Our target was a protein containing a U2A'/phosphoprotein 32 family A C-terminal domain, from Opisthokonta, and the sequence used may represent just one domain of it. The site combined a helical stretch with the loops beside it, and the binder was a nanobody. Nothing here was measured in an experiment: the structures and the effects on binding were all computational predictions.

The target sequence was: MLESLEGIEENPKLRVLDISNNKVSSLKGLGGLKELEEVWASYNLIADFGDVEKELKDKENLNTVYFEGNPLQLRGPALYRNKVRLALPQVKQIDATFVRV

The starting nanobody was: QVQLQESGGGLVQAGGSLRLSCAAAGRTDSIGFMGWFRQAPGKEREFVGTMRLSDDFVYYADSVKGRFIISRDNAKNTVYLQMNSLKPEDTAVYYCAAYEPGRGGRPGRFYWGQGTQVTVSS

Folding the sequences together gives this model.
Amino acid sequence: MLESLEGIEENPKLRVLDISNNKVSSLKGLGGLKELEEVWASYNLIADFGDVEKELKDKENLNTVYFEGNPLQLRGPALYRNKVRLALPQVKQIDATFVRV
Amino acid sequence: QVQLQESGGGLVQAGGSLRLSCAAAGRTDSIGFMGWFRQAPGKEREFVGTMRLSDDFVYYADSVKGRFIISRDNAKNTVYLQMNSLKPEDTAVYYCAAYEPGRGGRPGRFYWGQGTQVTVSS
Repeated sequence: MLESLEGIEENPKLRVLDISNNKVSSLKGLGGLKELEEVWASYNLIADFGDVEKELKDKENLNTVYFEGNPLQLRGPALYRNKVRLALPQVKQIDATFVRV
Repeated sequence: QVQLQESGGGLVQAGGSLRLSCAAAGRTDSIGFMGWFRQAPGKEREFVGTMRLSDDFVYYADSVKGRFIISRDNAKNTVYLQMNSLKPEDTAVYYCAAYEPGRGGRPGRFYWGQGTQVTVSS
């Protein structure tokens, strides 16, 4: 089970990151991945919207994120989608549902 | 299509312990997480902890870490909340929650129990 993203920075051209079903709690290490379009991180241990914003807000091509099944969602389901939209205003899809225009 | 029934609530003195149970019935094969929320009088419902059923990993709210333990009995489709070192501020209605992840373009769904009262006296 993957717990850390260290080493991922060696793939600066990565467009799709799929880390679903692991034990990742931090998105540290994504700073150099400027071409990211999709992050599939369902079923991990990501709990901090500040971490999400810090690591992913500057990804101008990012359009799709999956954070379903993380503490981000599970500990606060009512506000989860709104908090993701605030952290990542550029995304067009959160989990299986498109963001309303 | 999933019914959750909590049990085990009651009155307990500060410093004491109590164990809650949540039995799940119905179409439980697609449930990925089971856990607990609580709601004190006049307050919003707050997260207590949740278990990822694929590997039994548990994530806890900071306010209960080290005092509460979530476990389960796979044979009985039951999740437990062991509450130790109870404080008056733990007084609340405790709700079992189950999360069915999204699939095939369908959003995920939460299921909730009816709640069980826990009262911690000083």

Residues were numbered sequentially along each chain, without an antibody scheme. At the outset, the binder's F33, F37, F47, T50, Y99 and F110 gathered around the target's helical L74, R75 and P77, while its R52 hydrogen-bonded to the backbone of target N22 and Y43. Each trial changed the parent sequence, meaning the design that led at that point.

The first trial was F57V in CDR2, where the phenylalanine rested against target L45. The change was expected to improve binding. Valine still reached L45, which suggested that a compact hydrophobic side chain was enough there. V57 was carried forward.

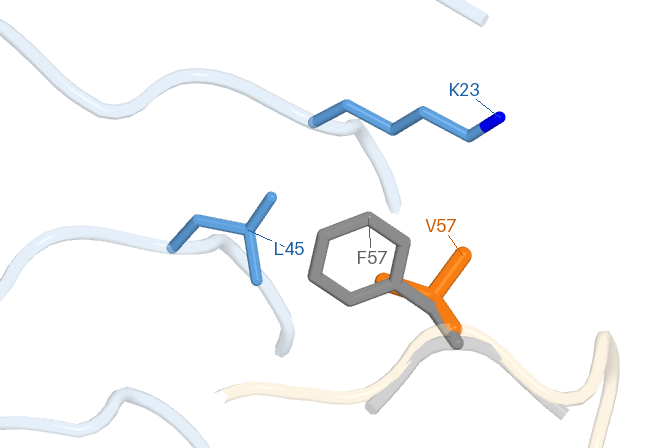
F57V near target K23 and L45, with the old side chain in gray, the new one in orange and target residues in blue. Only one of the repeated predictions is pictured each time, with dashes for its possible hydrogen bonds; a bond that most other predictions lack is treated as absent in the text.

Next came F110N in CDR3, replacing a ring that lay against target L74 and P77. Compared with the parent sequence, the variant was predicted to bind far more weakly. Asparagine kept P77 but lost L74, and a small polar amide was probably a poor cover for this hydrophobic patch. F110 stayed.

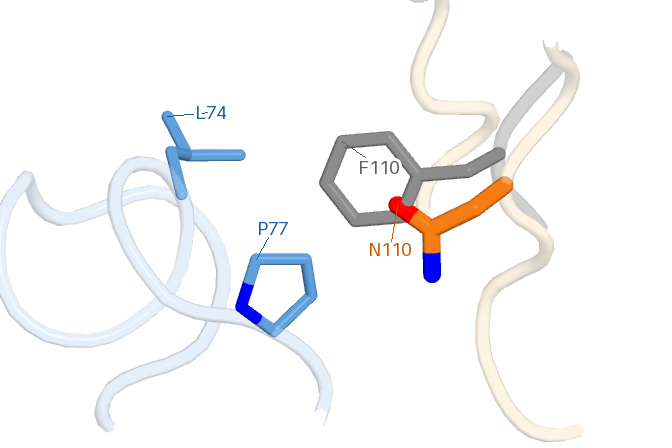
F110N with target L74 and P77.

The third trial combined F33N, V58T, Y99L and G104P. In CDR1, F33 touched target Y43, G69 and L74. In CDR3, Y99 lay against target E68, Q73 and L74, hydrogen-bonding to the first two. V58 and G104 had no lasting contacts. On computation, the set looked like an upgrade. N33 retained only L74, L99 met Y43 and L74, and T58 and P104 stayed clear of the target. Elsewhere, the binder's R52, D55 and F110 gained contacts with target Y43, M1 and Q73, respectively. Smaller side chains may have let the surfaces settle together, or proline may have stiffened CDR3, but no single change could be credited. All four were kept.

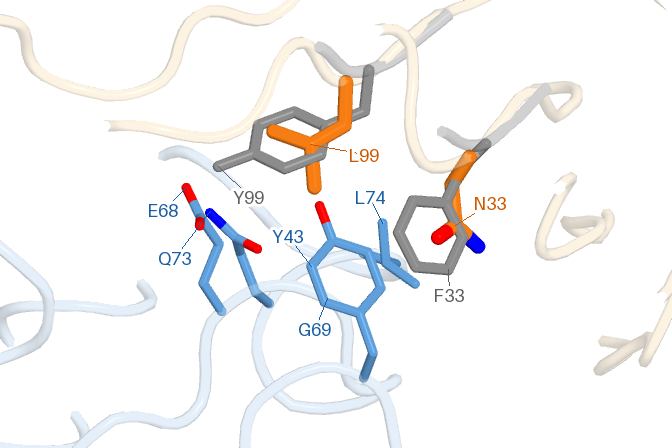
Y99L and F33N with target Y43, E68, G69, Q73 and L74.

Then came G105S, at a CDR3 glycine that made no regular contact with the target. This change was predicted to strengthen binding. Serine made no contact either, but the backbones of binder R103 and R106 now hydrogen-bonded to target T97, and binder P107 reached target R81, while binder Y59 let go of target A47. Replacing a flexible glycine probably favored a loop shape that fitted this edge of the site. S105 joined the parent sequence.

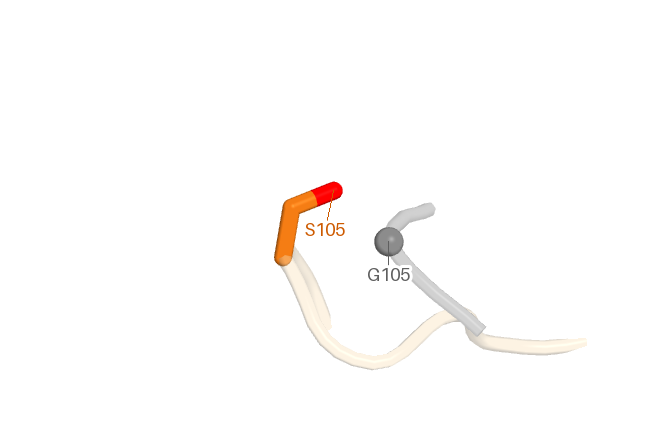
G105S, with no target residue close enough to be drawn.

The following trial made R106H, at an arginine whose backbone bonded to target T97. Against the parent sequence, predicted binding was much weaker. Histidine had no stable contact, binder R103 lost its bond to T97, and binder P107 left target R81 and T97. Although the original bond came from the backbone, the side chain apparently mattered for positioning the loop. R106 was retained.

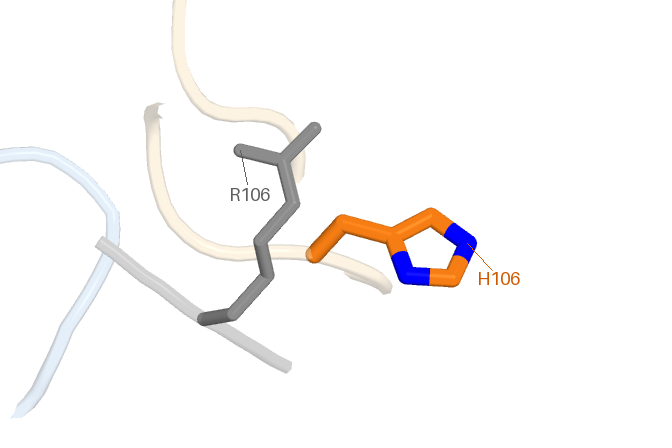
R106H, with the old binder laid onto the new pose and no target residue close enough to be drawn.

The sixth trial brought together G32K, T50S, D55P and F110R. The binder's G32 grazed target Y43, T50 touched L74, D55 touched M1, and F110 covered Q73, L74 and P77. In the model this was a large downgrade, and the set was dropped. The variant could not be placed reliably, so its contacts were unknown. A charge on the hydrophobic patch was one plausible cause, but the changes could not be separated.

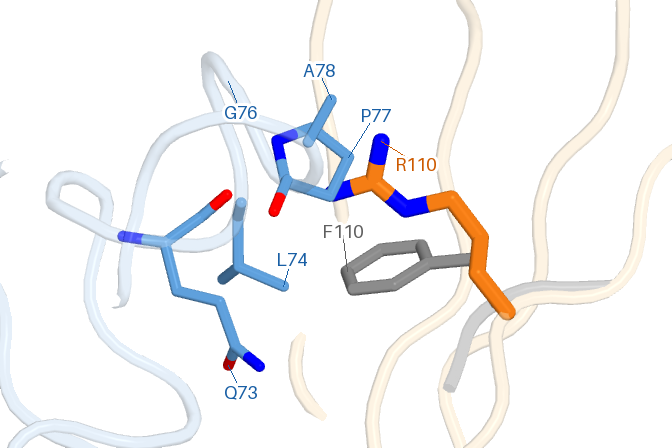
F110R with target Q73, L74, G76, P77 and A78, the variant laid onto the earlier design's pose.

Next were G32R, Y59L, P101M and F110D. The binder's G32 brushed target Y43, and P101 brushed Y43 and E68. Its Y59 lay across target L45, P71 and R75, and its F110 across Q73, L74 and P77. Together these changes were expected to weaken binding greatly, and none was kept. No dependable binding arrangement emerged. Removing two aromatic rings may have cost too much hydrophobic contact, though the other changes could have contributed.

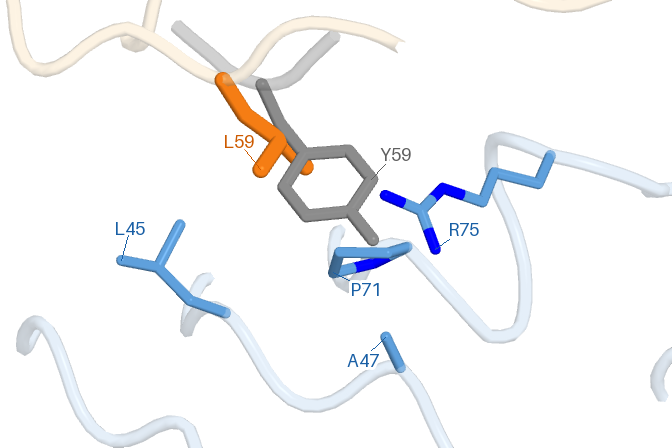
Y59L with target L45, A47, P71 and R75.

The eighth trial made N33I, Y59W, G102I and R106L. The binder's N33 touched target L74, Y59 touched L45, P71 and R75, and the backbones of G102 and R106 bonded to E68 and T97, respectively. The variant was computed to bind far less tightly than the parent sequence. I33 added target Y43 and G69, W59 traded L45 for A47, and I102 kept its bond while spreading over Y66, E68, D95 and A96. However, L106 lost T97, binder F37 lost R75, and binder L99 lost Q73 and L74. The added bulk may have gained peripheral contacts at the expense of central ones. The set was discarded.

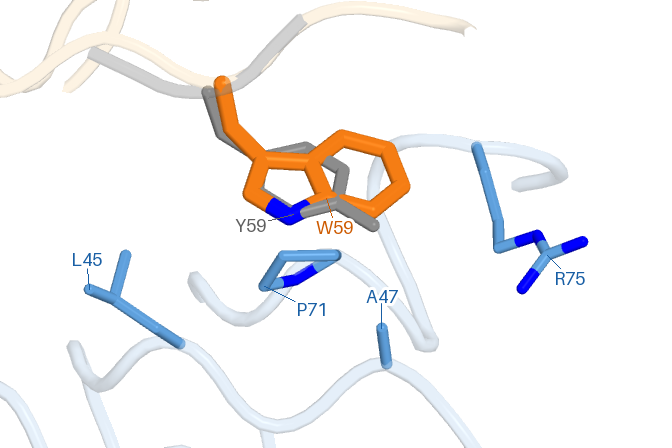
Y59W with target L45, A47, P71 and R75.

Another trial combined G32S, N33R, D55T and G102E. The binder's G32 skimmed target Y43, N33 met L74, D55 met M1, and G102 bonded through its backbone to E68. The calculation pointed to a severe downgrade, so the parent sequence stood. The variant's position on the target was too uncertain to read contacts from. Glutamate beside the acidic E68, or a long charged arginine beside L74, could have been responsible.

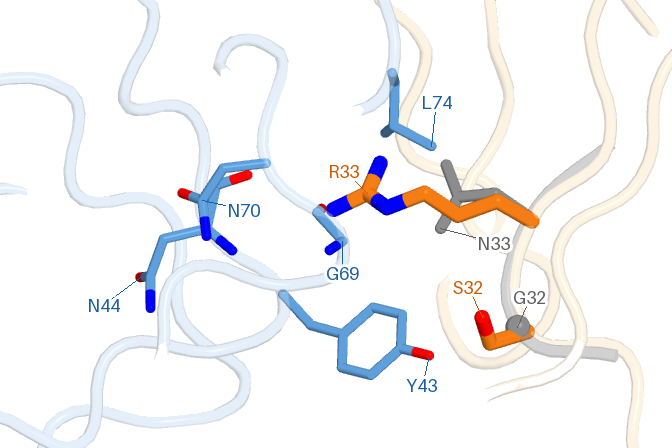
N33R and G32S with target Y43, N44, G69, N70 and L74, the variant laid onto the earlier design's pose.

Then came V57F, Y59I, P107W and F110I. The binder's V57 touched target L45, Y59 touched L45, P71 and R75, P107 touched R81 and T97, and F110 touched Q73, L74 and P77. The combination was expected to reduce binding sharply and was set aside. It gave no trustworthy complex. Every replacement was hydrophobic, which hinted that shape mattered too, without identifying a culprit.

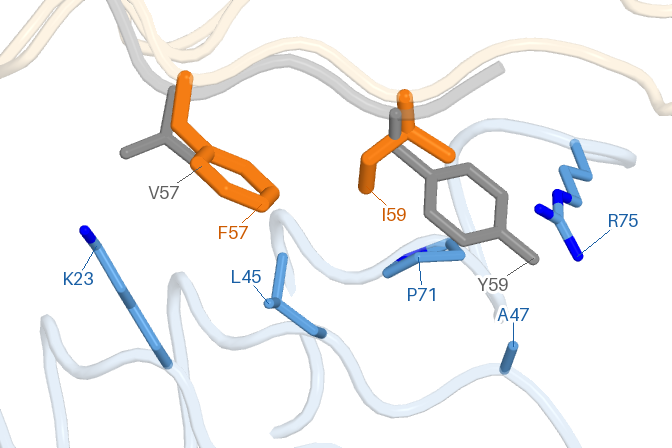
Y59I and V57F with target K23, L45, A47, P71 and R75.

The eleventh trial was P107N alone, replacing the proline against target R81 and T97. This variant was predicted to bind more weakly than the parent sequence. Asparagine hydrogen-bonded to T97 and the backbone of target A96, but gave up R81, and binder L99 shifted from target Q73 toward Y43. The new bonds apparently did not repay the loss of proline's fit and rigidity. P107 stayed.

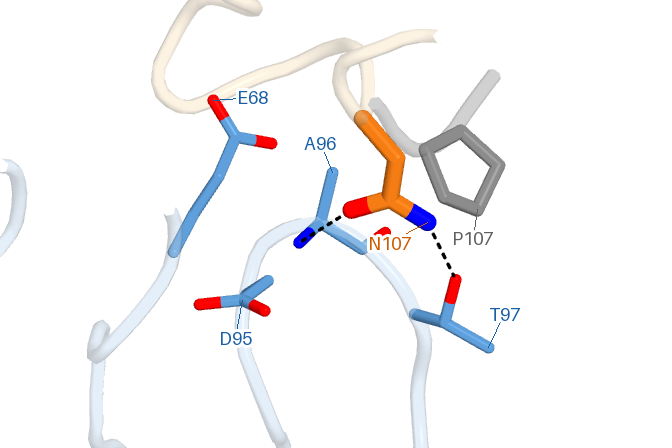
P107N with target E68, D95, A96 and T97, the old binder laid onto the new pose.

Next was P104M, at a CDR3 proline that only brushed target A96 and T97. As modelled, it was a major step down. Methionine found no lasting contact, binder R103 and R106 both lost their bonds to T97, and binder P107 lost target R81. The proline, which was retained, probably served to shape the loop.

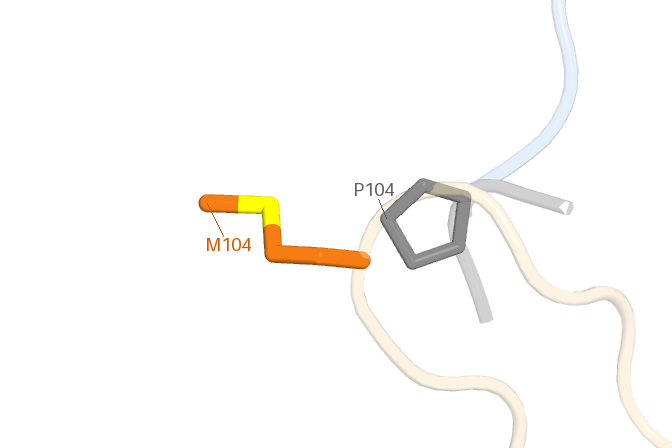
P104M, with the old binder laid onto the new pose and no target residue close enough to be drawn.

P104I put a branched side chain in place of that same proline near target A96 and T97. It was expected to weaken binding greatly. Isoleucine just reached A96, but the same backbone bonds to T97 disappeared, and binder L99 lost target Q73. Branching seemingly could not reproduce the constraint of a ring, and the change was dropped.

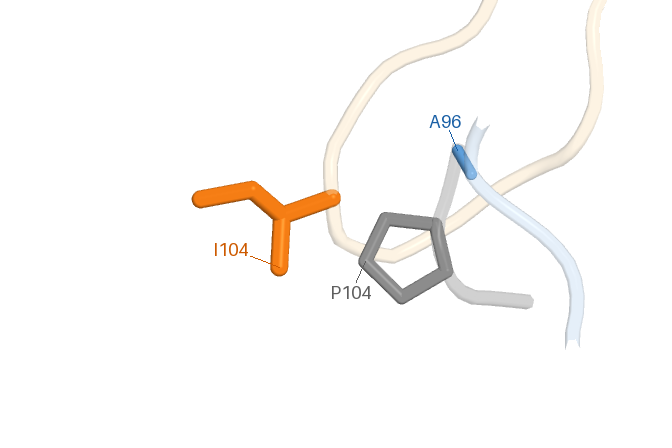
P104I with target A96.

The next trial, P107T, returned to the proline touching target R81 and T97. Beside the parent sequence, the variant's predicted binding was far weaker. Threonine hydrogen-bonded to T97 but lost R81, and binder R103 and R106 lost their own bonds to T97. A local polar gain again seemed to come with a poorer overall fit. It was not kept.

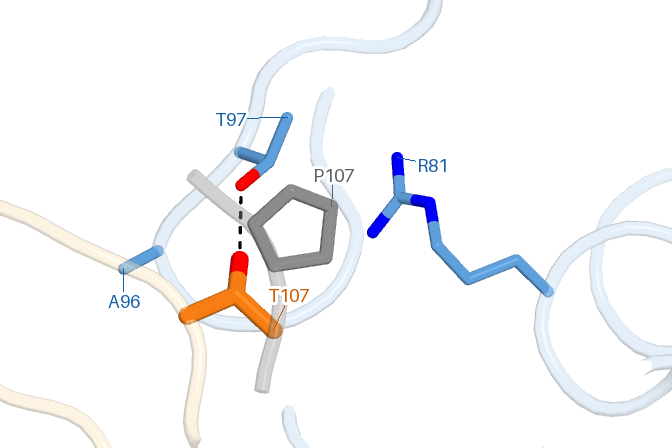
P107T with target R81, A96 and T97.

Then P104Y placed an aromatic residue where proline had skimmed target A96 and T97. Computationally, this was a large downgrade. Tyrosine did not engage the target, and the bonds from binder R103 and R106 to T97 vanished. That different side chains gave the same loss supported a structural role for P104, which stayed.

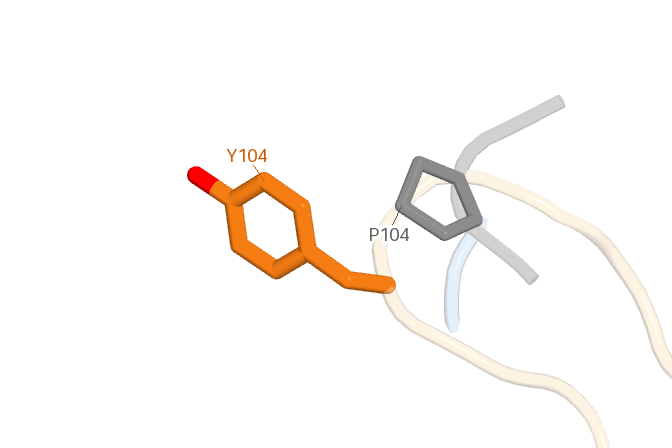
P104Y, with the old binder laid onto the new pose and no target residue close enough to be drawn.

The sixteenth trial combined G32P, R52Y, P104G and P107G. The binder's G32 grazed target Y43, while R52 lay against Y43 and bonded to the N22 and Y43 backbone. Its P104 brushed target A96 and T97, and its P107 met R81 and T97. The set was predicted to weaken binding substantially. P32 rested on Y43, Y52 contacted target Y43, L45 and L74 and bonded to the N44 and G69 backbone, and binder D55 formed a salt bridge with target K23. Yet the new glycines hardly reached the target, and binder V57, L99 and R103 lost target L45, Q73 and T97, respectively. A loosened CDR3 may have outweighed the gains, though this was not isolated. None was carried forward.

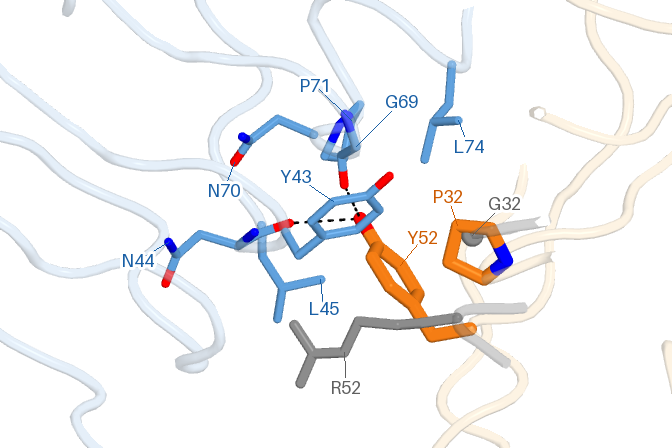
R52Y and G32P with target Y43, N44, L45, G69, N70, P71 and L74.

Next came G108R, at a CDR3 glycine in slight contact with target E68. The variant was computed to bind much more weakly than the parent sequence. It could not be positioned with confidence, so contacts offered no explanation. Arginine might have paired with E68, but perhaps there was no room, or the loop needed glycine's backbone freedom. G108 stayed.

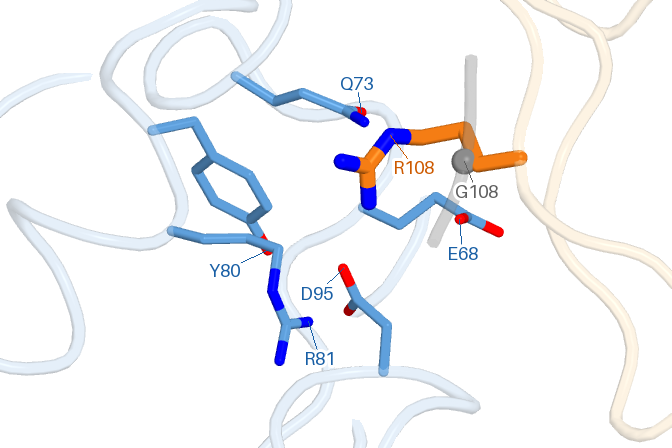
G108R with target E68, Q73, Y80, R81 and D95.

P107I then replaced the proline against target R81 and T97 with another nonpolar residue. In the model it looked like a downgrade, and was not kept. Isoleucine preserved both contacts, so these did not explain the result. Proline's backbone constraint, which asparagine and threonine also lacked, was a likely reason.

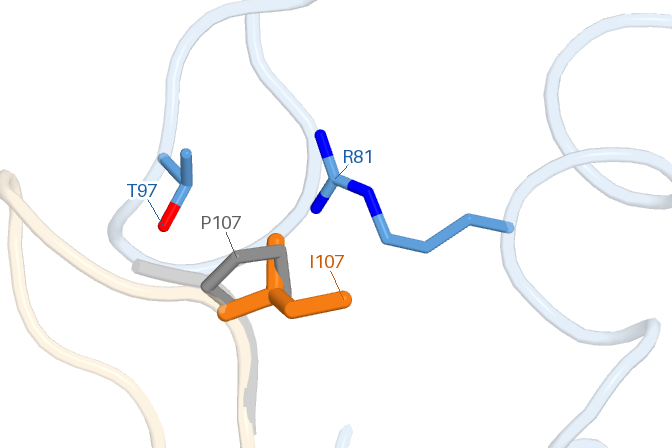
P107I with target R81 and T97.

The best design overall was therefore the one from the fourth trial, carrying F33N, F57V, V58T, Y99L, G104P and G105S. It was predicted to bind far better than the starting nanobody, with a confidently modelled interface.

Its sequence was: QVQLQESGGGLVQAGGSLRLSCAAAGRTDSIGNMGWFRQAPGKEREFVGTMRLSDDVTYYADSVKGRFIISRDNAKNTVYLQMNSLKPEDTAVYYCAALEPGRPSRPGRFYWGQGTQVTVSS

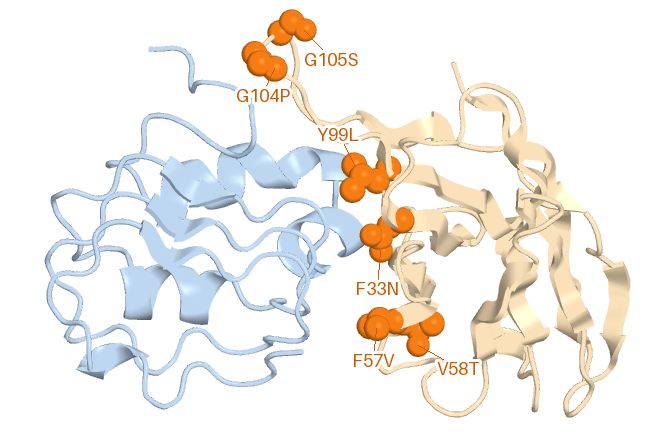
The whole final complex, with the target in pale blue, the binder in pale orange and side chains that differ from the start as orange spheres.

So what did this target want? The predictions favored a largely hydrophobic cover for its helical L74, R75 and P77, supplied by the binder's F37, F47, T50, L99 and F110, with N33 alongside. The phenylalanine at 110 had the most direct support. Beside these, they favored a compact hydrophobic residue at binder position 57 against target L45. The design also retained an aromatic Y59 over target L45, P71 and R75, and R52 as a hydrogen-bond donor to the target backbone, though neither was changed alone.

In CDR3, the predictions favored a loop shaped to offer backbone hydrogen bonds to target E68 and T97, with prolines at binder positions 104 and 107, serine at 105, arginine at 106 and glycine at 108. They argued against a small polar residue at 110, a bulky one at 108, replacing either proline, and collecting new contacts at the cost of that loop's fit.